The target is an FAD-dependent oxidoreductase from Flavobacteriaceae, or possibly one domain of it.

Target sequence: MKEYDVVVVGGGPAGGQVSRSLAKRGVNVLLVEKYNSFALNNFSSAGMTLEPMDEFNLSESVVGAYWKDLVIQCTKDIYTCESTNKKGVVLNFQKLREFLAEETKKFDGNVLMGHKYIGKTIKEDCVLVSLLAYDKSREVQIKTKLVVDATGPLRKVMYNANEQQPEMILGSGTEYEIKVSQEIYDNYKDKLLFFLGHKWAIKGTPGFSQWRTES

Starting binder sequence: SRRELVEAIREIREEVYSVFEKLQEKYNVDIEHEPPELQLDTEDEDDLDNVLVINFQPPVKVKIPDDLTPEELAYALIPIGFLMMFQGGIN

Predicted starting complex, target first:
């Protein structure tokens, strides 16, 4: 039975960040992700300014696109904040998660892909974590001192499947990658667009960013 | 020790909030937020050596002022998006 100091469940940005930071501190960490590849996750990229790239030691390799102009489309008005220089990024979510997992390994941490968390057994001084191996359809048990739940809003480790969770407001998003003419791409390629008002979306804020060219 | 592990994880989480607060200051946006404590499997904050499970992504509460201009609102949403990516669930 393999043993670790910390098991981090969930290979998203939160899980990857905590796992690489623990590994950098010399902690024997295991990051567990249920997907075999980070290409399988449908989470949207978020707009961000440039400052967190340096403060969080994020590689430029995780950037999907840069933007310099901030465009705010209201119901009747449009506001443009122009800049001569890049002001921010939109991250490629697959590359972000891949980078964080690779950093975990770089600092002698461990990453286990294709294993789904299915339960825990609490002992006096440790936790036995049960995982389902995707490729072999078998259970694997791991011993650890501490489990970190980074499964996002589902909180699968903190709450058992049939436990009542606290009431909260949940949001969901949908992202489409669309092909556009070169003229449309050239017009919007350096812009981050926000649409404000109920005309554009009920209870949400749609956005638009450059992802890649249509040729 | 387990206490040291819990404190390290707490420090890592505080680094995310430190970046969020710097972004608020840079863009002069006053976003009320309630920085949640890490959700631990014990209610006793003095009993860290018995913690076995930590929720790294407890619910994040933010309040956006009602009187923001569209530009101010857009600049508020950027730091909030950062916080949701690394601490909350991404939508």

Every structure and binding effect here comes from computation, so each is a plausible estimate and none is a measurement.

## Mutant 1

The starting binder is the first reference. Its L52, on a strand paired with the target, touches target I122, C126 and V127. I90 meets target F93, and S1 has no steady partner. What happens to binding with S1G+L52V+I90P?

Result: Predicted binding improves, and this mutant becomes the reference. V52 keeps target I122, V127 and the backbone hydrogen bond to V147, while P90 meets target P153. Valine generally suits strands, which may help, but no substitution is tested alone.

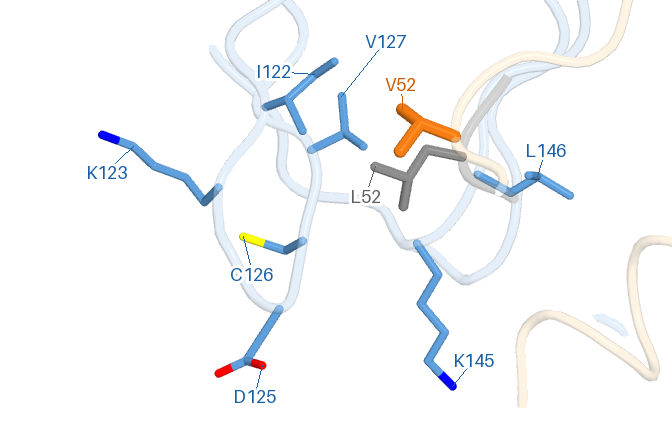
L52V near target I122, C126 and V127, with the old side chain gray, the new one orange and target residues blue. Here and below, any dashes link polar atoms that lie close in one sampled model; the text goes by what most predictions agree on, which may be fewer bonds.

## Mutant 2

In the binder's first helix, L23 touches target P52 and K26 forms a salt bridge with target E51. In the second, E71 meets target C81 and F82 meets target F56. Is L23F+K26F+E71G+F82Y likely to gain or lose affinity?

Result: It is likely to lose a great deal. F23 adds target M48, but the salt bridge disappears, and G71 and Y82 only graze the target. Glycine may also destabilize the helix.

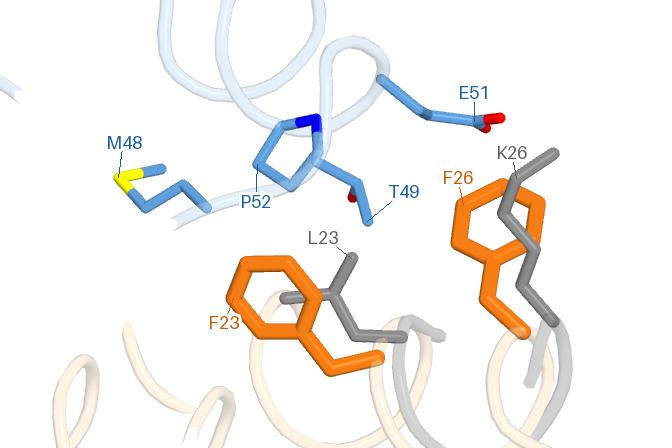
L23F and K26F beside target M48, E51 and P52.

## Mutant 3

Binder Q57, in a loop, hydrogen-bonds to the backbone of target G152. F86 rests against target P13, Q17, F56 and L96. Does Q57R+F86V push affinity up or down?

Result: Down, in the prediction. R57 stays close but loses the hydrogen bond, and V86 merely brushes target A14. Valine is probably too short to fill the space phenylalanine leaves.

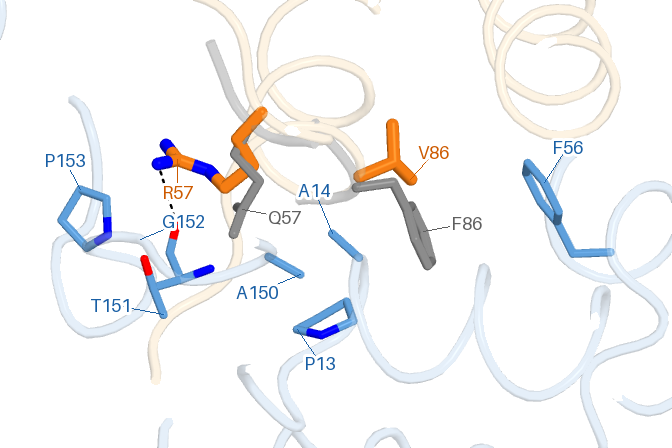
Q57R and F86V among target P13, A14, F56 and G152.

## Mutant 4

Binder I12 lies against target V18, S21, L22 and R25. V52 touches target I122 and V127, N55 target M158, and L77 target F194. Would I12K+V52A+N55Q+L77N make the binder better?

Result: Probably not; it looks worse. K12 leaves target V18 and L22, and A52 loses V127. Q55 shifts to target D149 and R155, while N77 puts a polar group against F194. Weaker hydrophobic packing is a plausible shared cause.

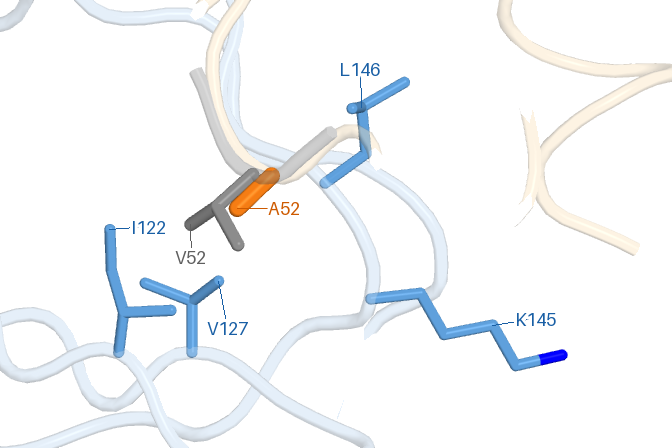
V52A beside target I122 and V127.

## Mutant 5

Binder D41 has no steady partner, and L77 touches target F194. Q57 bonds to target G152, and F86 meets the patch around target P13. Would D41E+Q57L+L77M+F86L hurt how the binder sticks?

Result: No, it likely has no real effect, and the reference stays. E41 reaches target I122, L57 and L86 contact A14, and M77 nearly loses F194. Neither the glutamine's hydrogen bond nor the ring at 86 seems indispensable, although gains may mask losses.

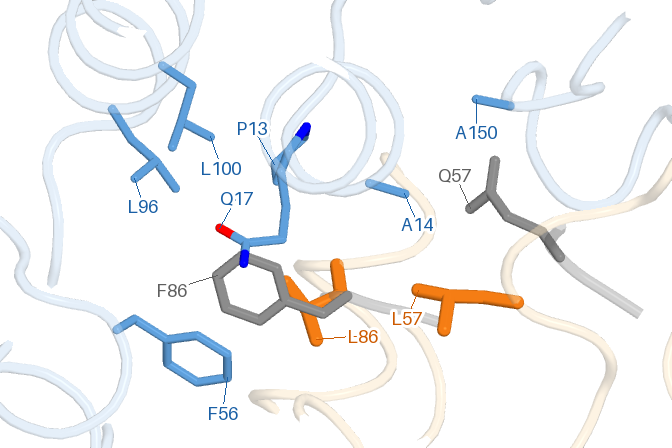
F86L and Q57L near target P13, A14, F56 and A150.

## Mutant 6

Binder I12 touches target V18 and L22, and I54 pairs with target V147 and D149 through its backbone. A74 nestles against target L70, I72 and F194, and F82 meets target F56. How does binding respond to I12P+I54K+A74W+F82Y?

Result: Predicted binding gets much weaker. The complex is too uncertain for its contacts to be read. Proline may break the helix, lysine may bury a charge, and tryptophan may not fit where alanine sits.

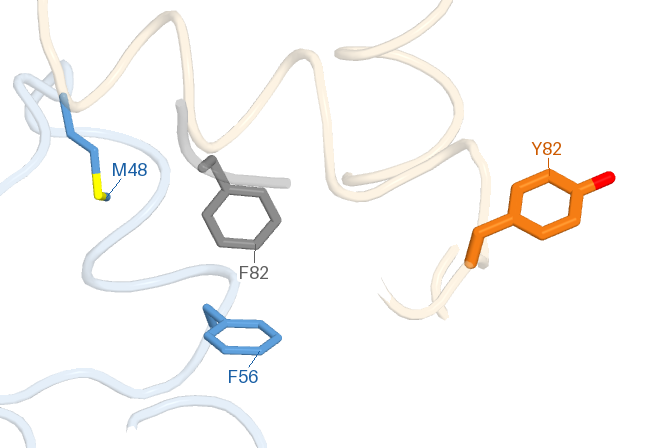
F82Y near target M48 and F56, with the mutant laid onto the reference's pose.

## Mutant 7

Binder Y27 touches target T49, and Q39 meets target M158 and hydrogen-bonds to Y159. M85 lies among target P13, S45, F93 and L96. Should Y27W+Q39R+M85K gain or lose affinity?

Result: It is likely to lose affinity. W27 moves to target K87, R39 loses the hydrogen bond, and K85 makes only glancing contacts. Lysine's charge probably suits this largely nonpolar patch poorly.

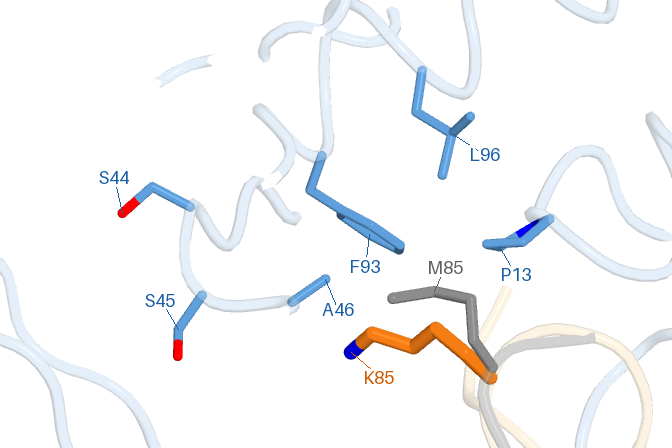
M85K among target P13, S45, F93 and L96.

## Mutant 8

Binder I54 touches target L146, E71 meets target C81, and A74 sits against target L70, I72 and F194. Which way does I54L+E71W+A74K move affinity?

Result: Sharply down, by prediction. L54 keeps the strand pairing and adds target V148, so suspicion falls on the helix. W71 hardly reaches target C81, and K74 loses I72 and F194. A long, charged side chain probably fits badly in alanine's hydrophobic niche.

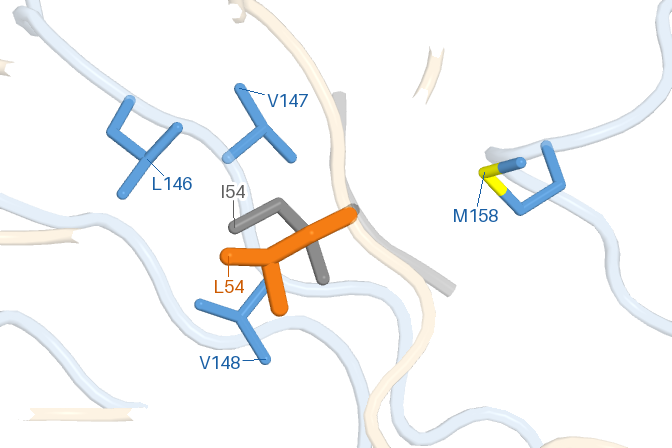
I54L beside target L146, V147 and V148.

## Mutant 9

Binder R2 hydrogen-bonds to the backbone of target K145, and V6 grazes target L146. I12 covers target V18 and L22, and Q57 bonds to target G152. Would R2W+V6M+I12E+Q57I improve the binder?

Result: Probably not; it looks worse. M6 settles against target L146, but W2 and I57 lose their hydrogen bonds, and E12 loses target L22 and R25. Both charges tried at 12 accompany a decline, suggesting a hydrophobic preference.

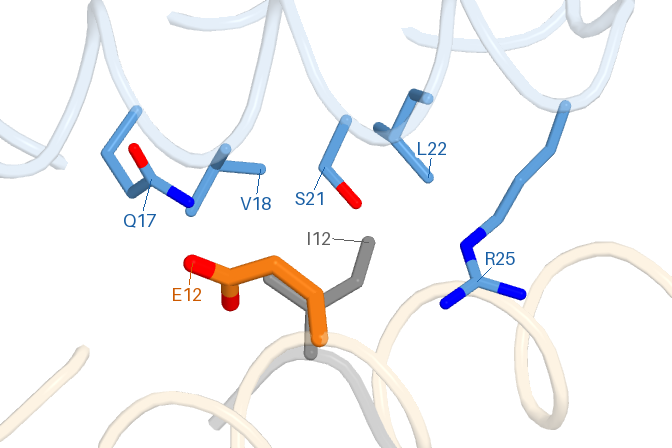
I12E near target V18, S21, L22 and R25.

## Mutant 10

Binder F56 touches target A14, V18 and V148 and bonds to D149 through its backbone. N55 meets target M158, P59 skims target R155, and Y75 contacts target L70 and K87. Would N55S+F56G+P59E+Y75W harm binding?

Result: No, the predicted effect is negligible, and the reference stays. G56 keeps the backbone bond, while S55 and E59 contribute little contact. W75 touches target W67 and L70, perhaps compensating. The backbone at binder position 56 may matter more than its ring.

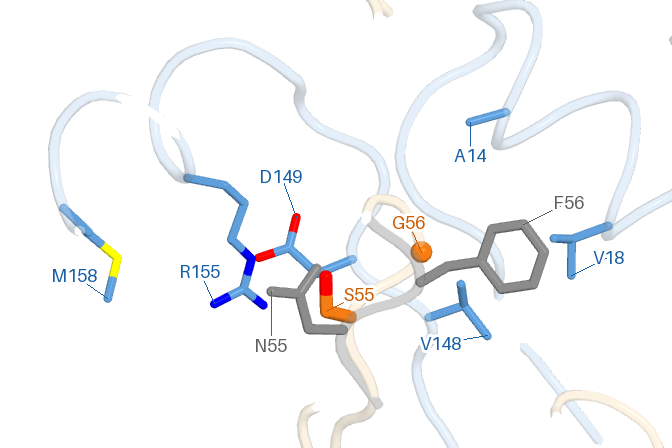
F56G and N55S near target A14, V18, D149 and M158.

## Mutant 11

Binder E11 forms a salt bridge with target R25, and E71 touches target C81. I78 meets target M48, T49 and W67, and N91 grazes target G12. What does E11R+E71F+I78M+N91K do to binding?

Result: Predicted binding gets weaker. F71 and M78 broaden their contacts and K91 has no steady partner, but R11 puts a positive charge beside target R25. Repulsion replacing attraction is the likeliest cost.

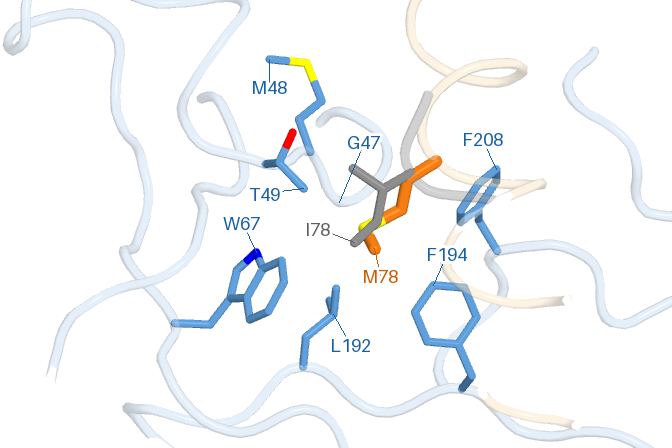
I78M among target G47, M48, T49 and W67.

## Mutant 12

Binder R2 bonds to target K145, and E15 forms another salt bridge with target R25. V52 touches target I122 and V127, and M85 the patch around target F93. Is affinity likely to rise or fall with R2F+E15S+V52M+M85H?

Result: It is likely to fall steeply. M52 gains contacts, but F2 loses the hydrogen bond, S15 loses the salt bridge, and H85 withdraws from target P13, F93 and L96. These losses probably add up.

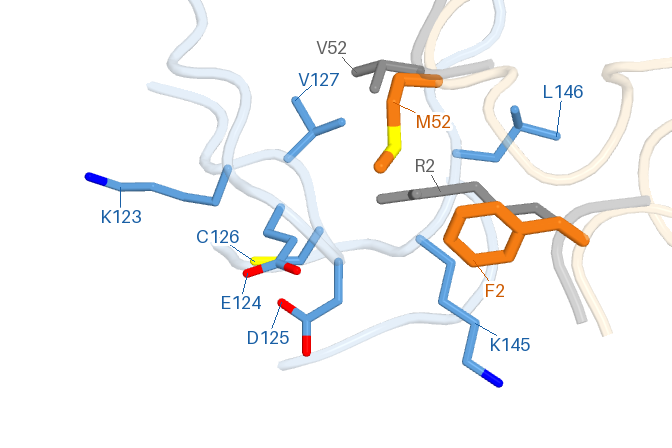
V52M and R2F near target D125, C126, V127 and K145.

## Mutant 13

Binder L5 touches target D5, V6, V27 and K145, while L40 skims target M158. Binder F56 meets target A14, V18 and V148, and F82 meets target F56. Does L5V+L40D+F56L+F82H send affinity up or down?

Result: Down, according to the model. L56 preserves its contacts and H82 gains a hydrogen bond to target T49's backbone. However, V5 loses target D5, V27 and K145, and D40 has no steady partner. Shortening residue 5 or charging the strand at 40 could be responsible.

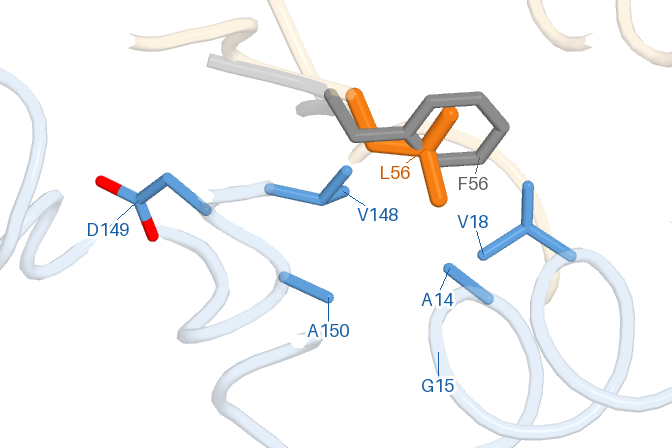
F56L beside target A14, V18 and V148.

## Mutant 14

In the binder's second helix, I78 touches target M48, T49 and W67, while P79 has no steady partner. Would I78M+P79V make a better binder?

Result: Probably, yes, and it becomes the reference. Flexible M78 gives up target T49 but adds G47, L192 and F194. V79 makes no steady contact, though removing proline may steady the helix. I78M also appears in mutant 11, so its benefit, if any, can be outweighed.

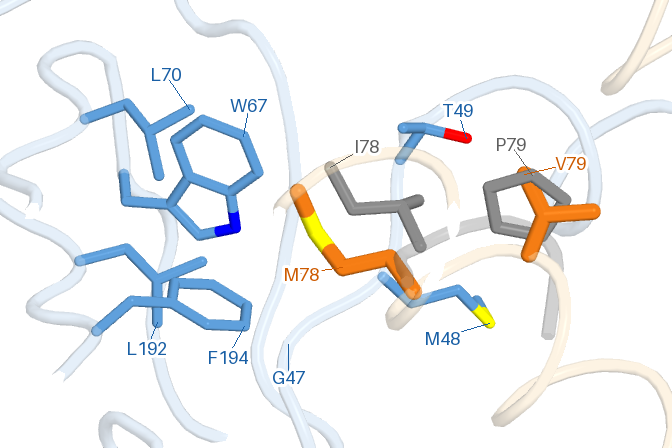
I78M and P79V near target M48, W67, L192 and F194.

## Mutant 15

Binder V16 touches target F56, while Y17 and D41 have no steady partners. Would V16Q+Y17Q+D41L weaken the binder's grip?

Result: No, it likely changes little, and the reference stays. Q16 still meets target F56, Q17 remains free, and L41 only brushes target I122, K123 and E124. Position 16 apparently tolerates a neutral polar side chain.

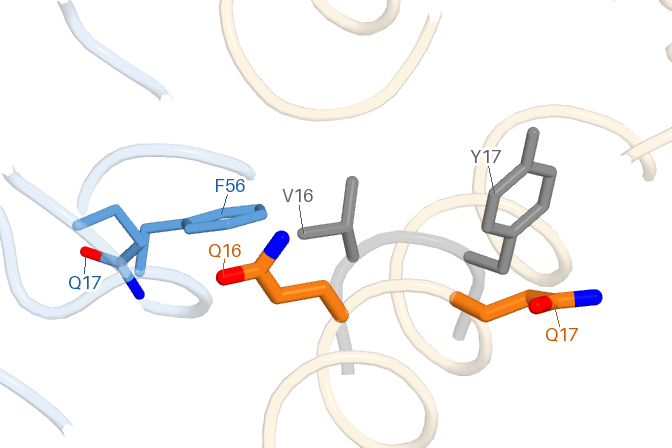
V16Q and Y17Q near target Q17 and F56.

## Mutant 16

Binder R2 bonds to target K145's backbone, L5 touches target D5, V6, V27 and K145, and L23 meets target E51 and P52. What happens to binding with R2Q+L5A+L23T?

Result: It is predicted to weaken. Q2 keeps the hydrogen bond, but A5 and T23 hardly reach the target. Trimming the leucines probably loosens the first helix's fit, echoing the shortened residue 5 in mutant 13.

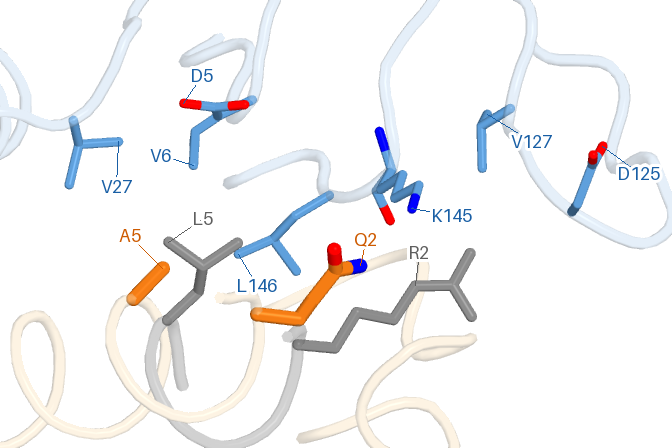
L5A and R2Q near target V6, V27 and K145.

## Mutant 17

Binder K22 forms a salt bridge with target E55, V53 touches target K120, and Y75 meets target T49 and L70. Will K22W+V53L+Y75F gain or lose affinity?

Result: Likely neither; affinity probably holds, and the reference stays. W22 lies against target E51 and E55, perhaps offsetting the lost salt bridge. L53 shifts to target V147, and F75 keeps both partners, suggesting the hydroxyl is dispensable.

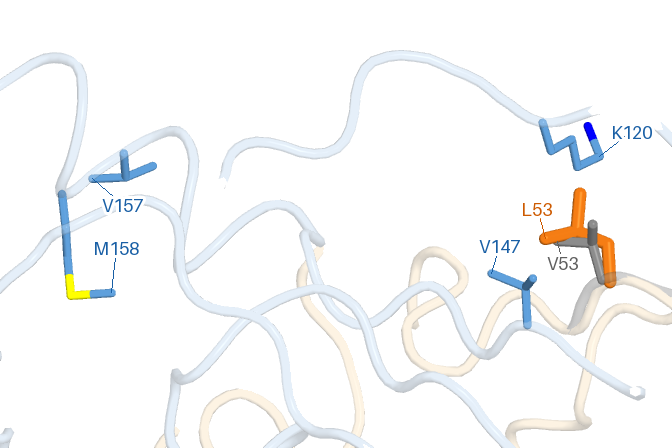
V53L among target K120, V147, V157 and M158.

## Mutant 18

Binder R13 and S18, in the first helix, and H33 and D41, in loops, all lack steady target contacts. Does R13Y+S18A+H33Y+D41L push affinity up or down?

Result: Up, in the prediction, making this the reference. Only L41 gains a steady partner, target I122. Elsewhere, binder E37 forms a salt bridge with target R155. Since D41L brings no gain in mutant 15, the contacts do not fully explain this result; alanine's preference for helices may contribute.

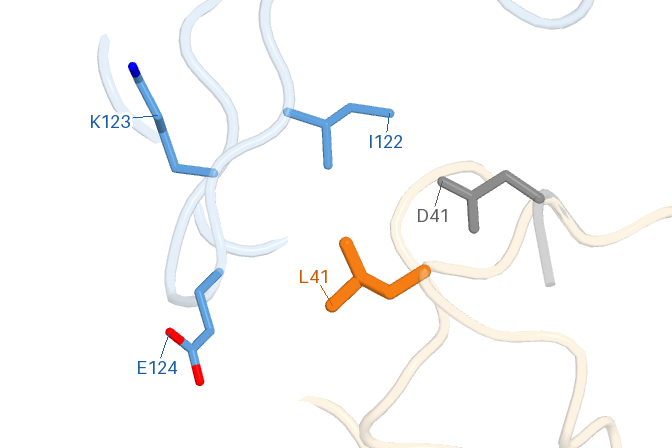
D41L near target I122, K123 and E124, with the old binder laid onto the new pose.

## What the target wants

The best design combines S1G+L52V+I90P, I78M+P79V and R13Y+S18A+H33Y+D41L. It is predicted to bind far better than the start, with a confidently modelled interface.

Final binder sequence: GRRELVEAIREIYEEVYAVFEKLQEKYNVDIEYEPPELQLLTEDEDDLDNVVVINFQPPVKVKIPDDLTPEELAYALMVIGFLMMFQGGPN

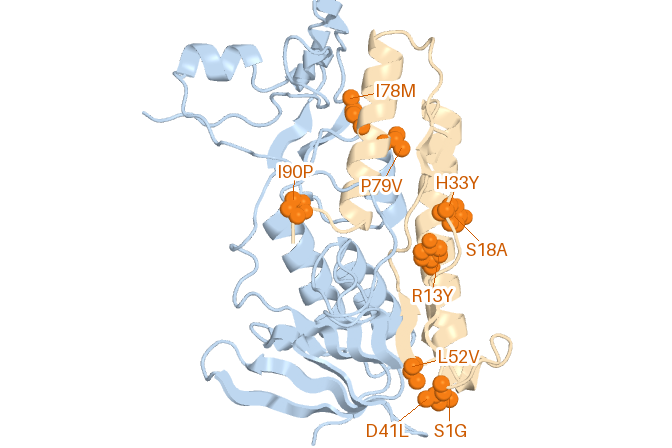
The final complex, with the target pale blue, the binder pale orange and side chains that differ from the start as orange spheres.

Because substitutions come in groups, preferences at single positions are inferences. In the binder's first helix, the predictions favor leucine at 5 against target V6 and V27, isoleucine at 12 against target V18 and L22, and glutamates at 11 and 15 facing target R25.

They also favor backbone pairing of binder residues 52, 54 and 56 with target V147 and D149. Valine suits 52 and isoleucine suits 54, while the side chain at 56 appears more negotiable.

In the second helix, they favor a small residue at 74, methionine at 78 reaching target W67, L192 and F194, and no proline at 79. An aromatic ring suits 75, and sizeable nonpolar side chains suit 82, 85 and 86.

The predictions argue against charges at binder positions 12, 74 and 85, a positive charge facing target R25, bulk at 74, shortening L5, and proline or glycine within the helices.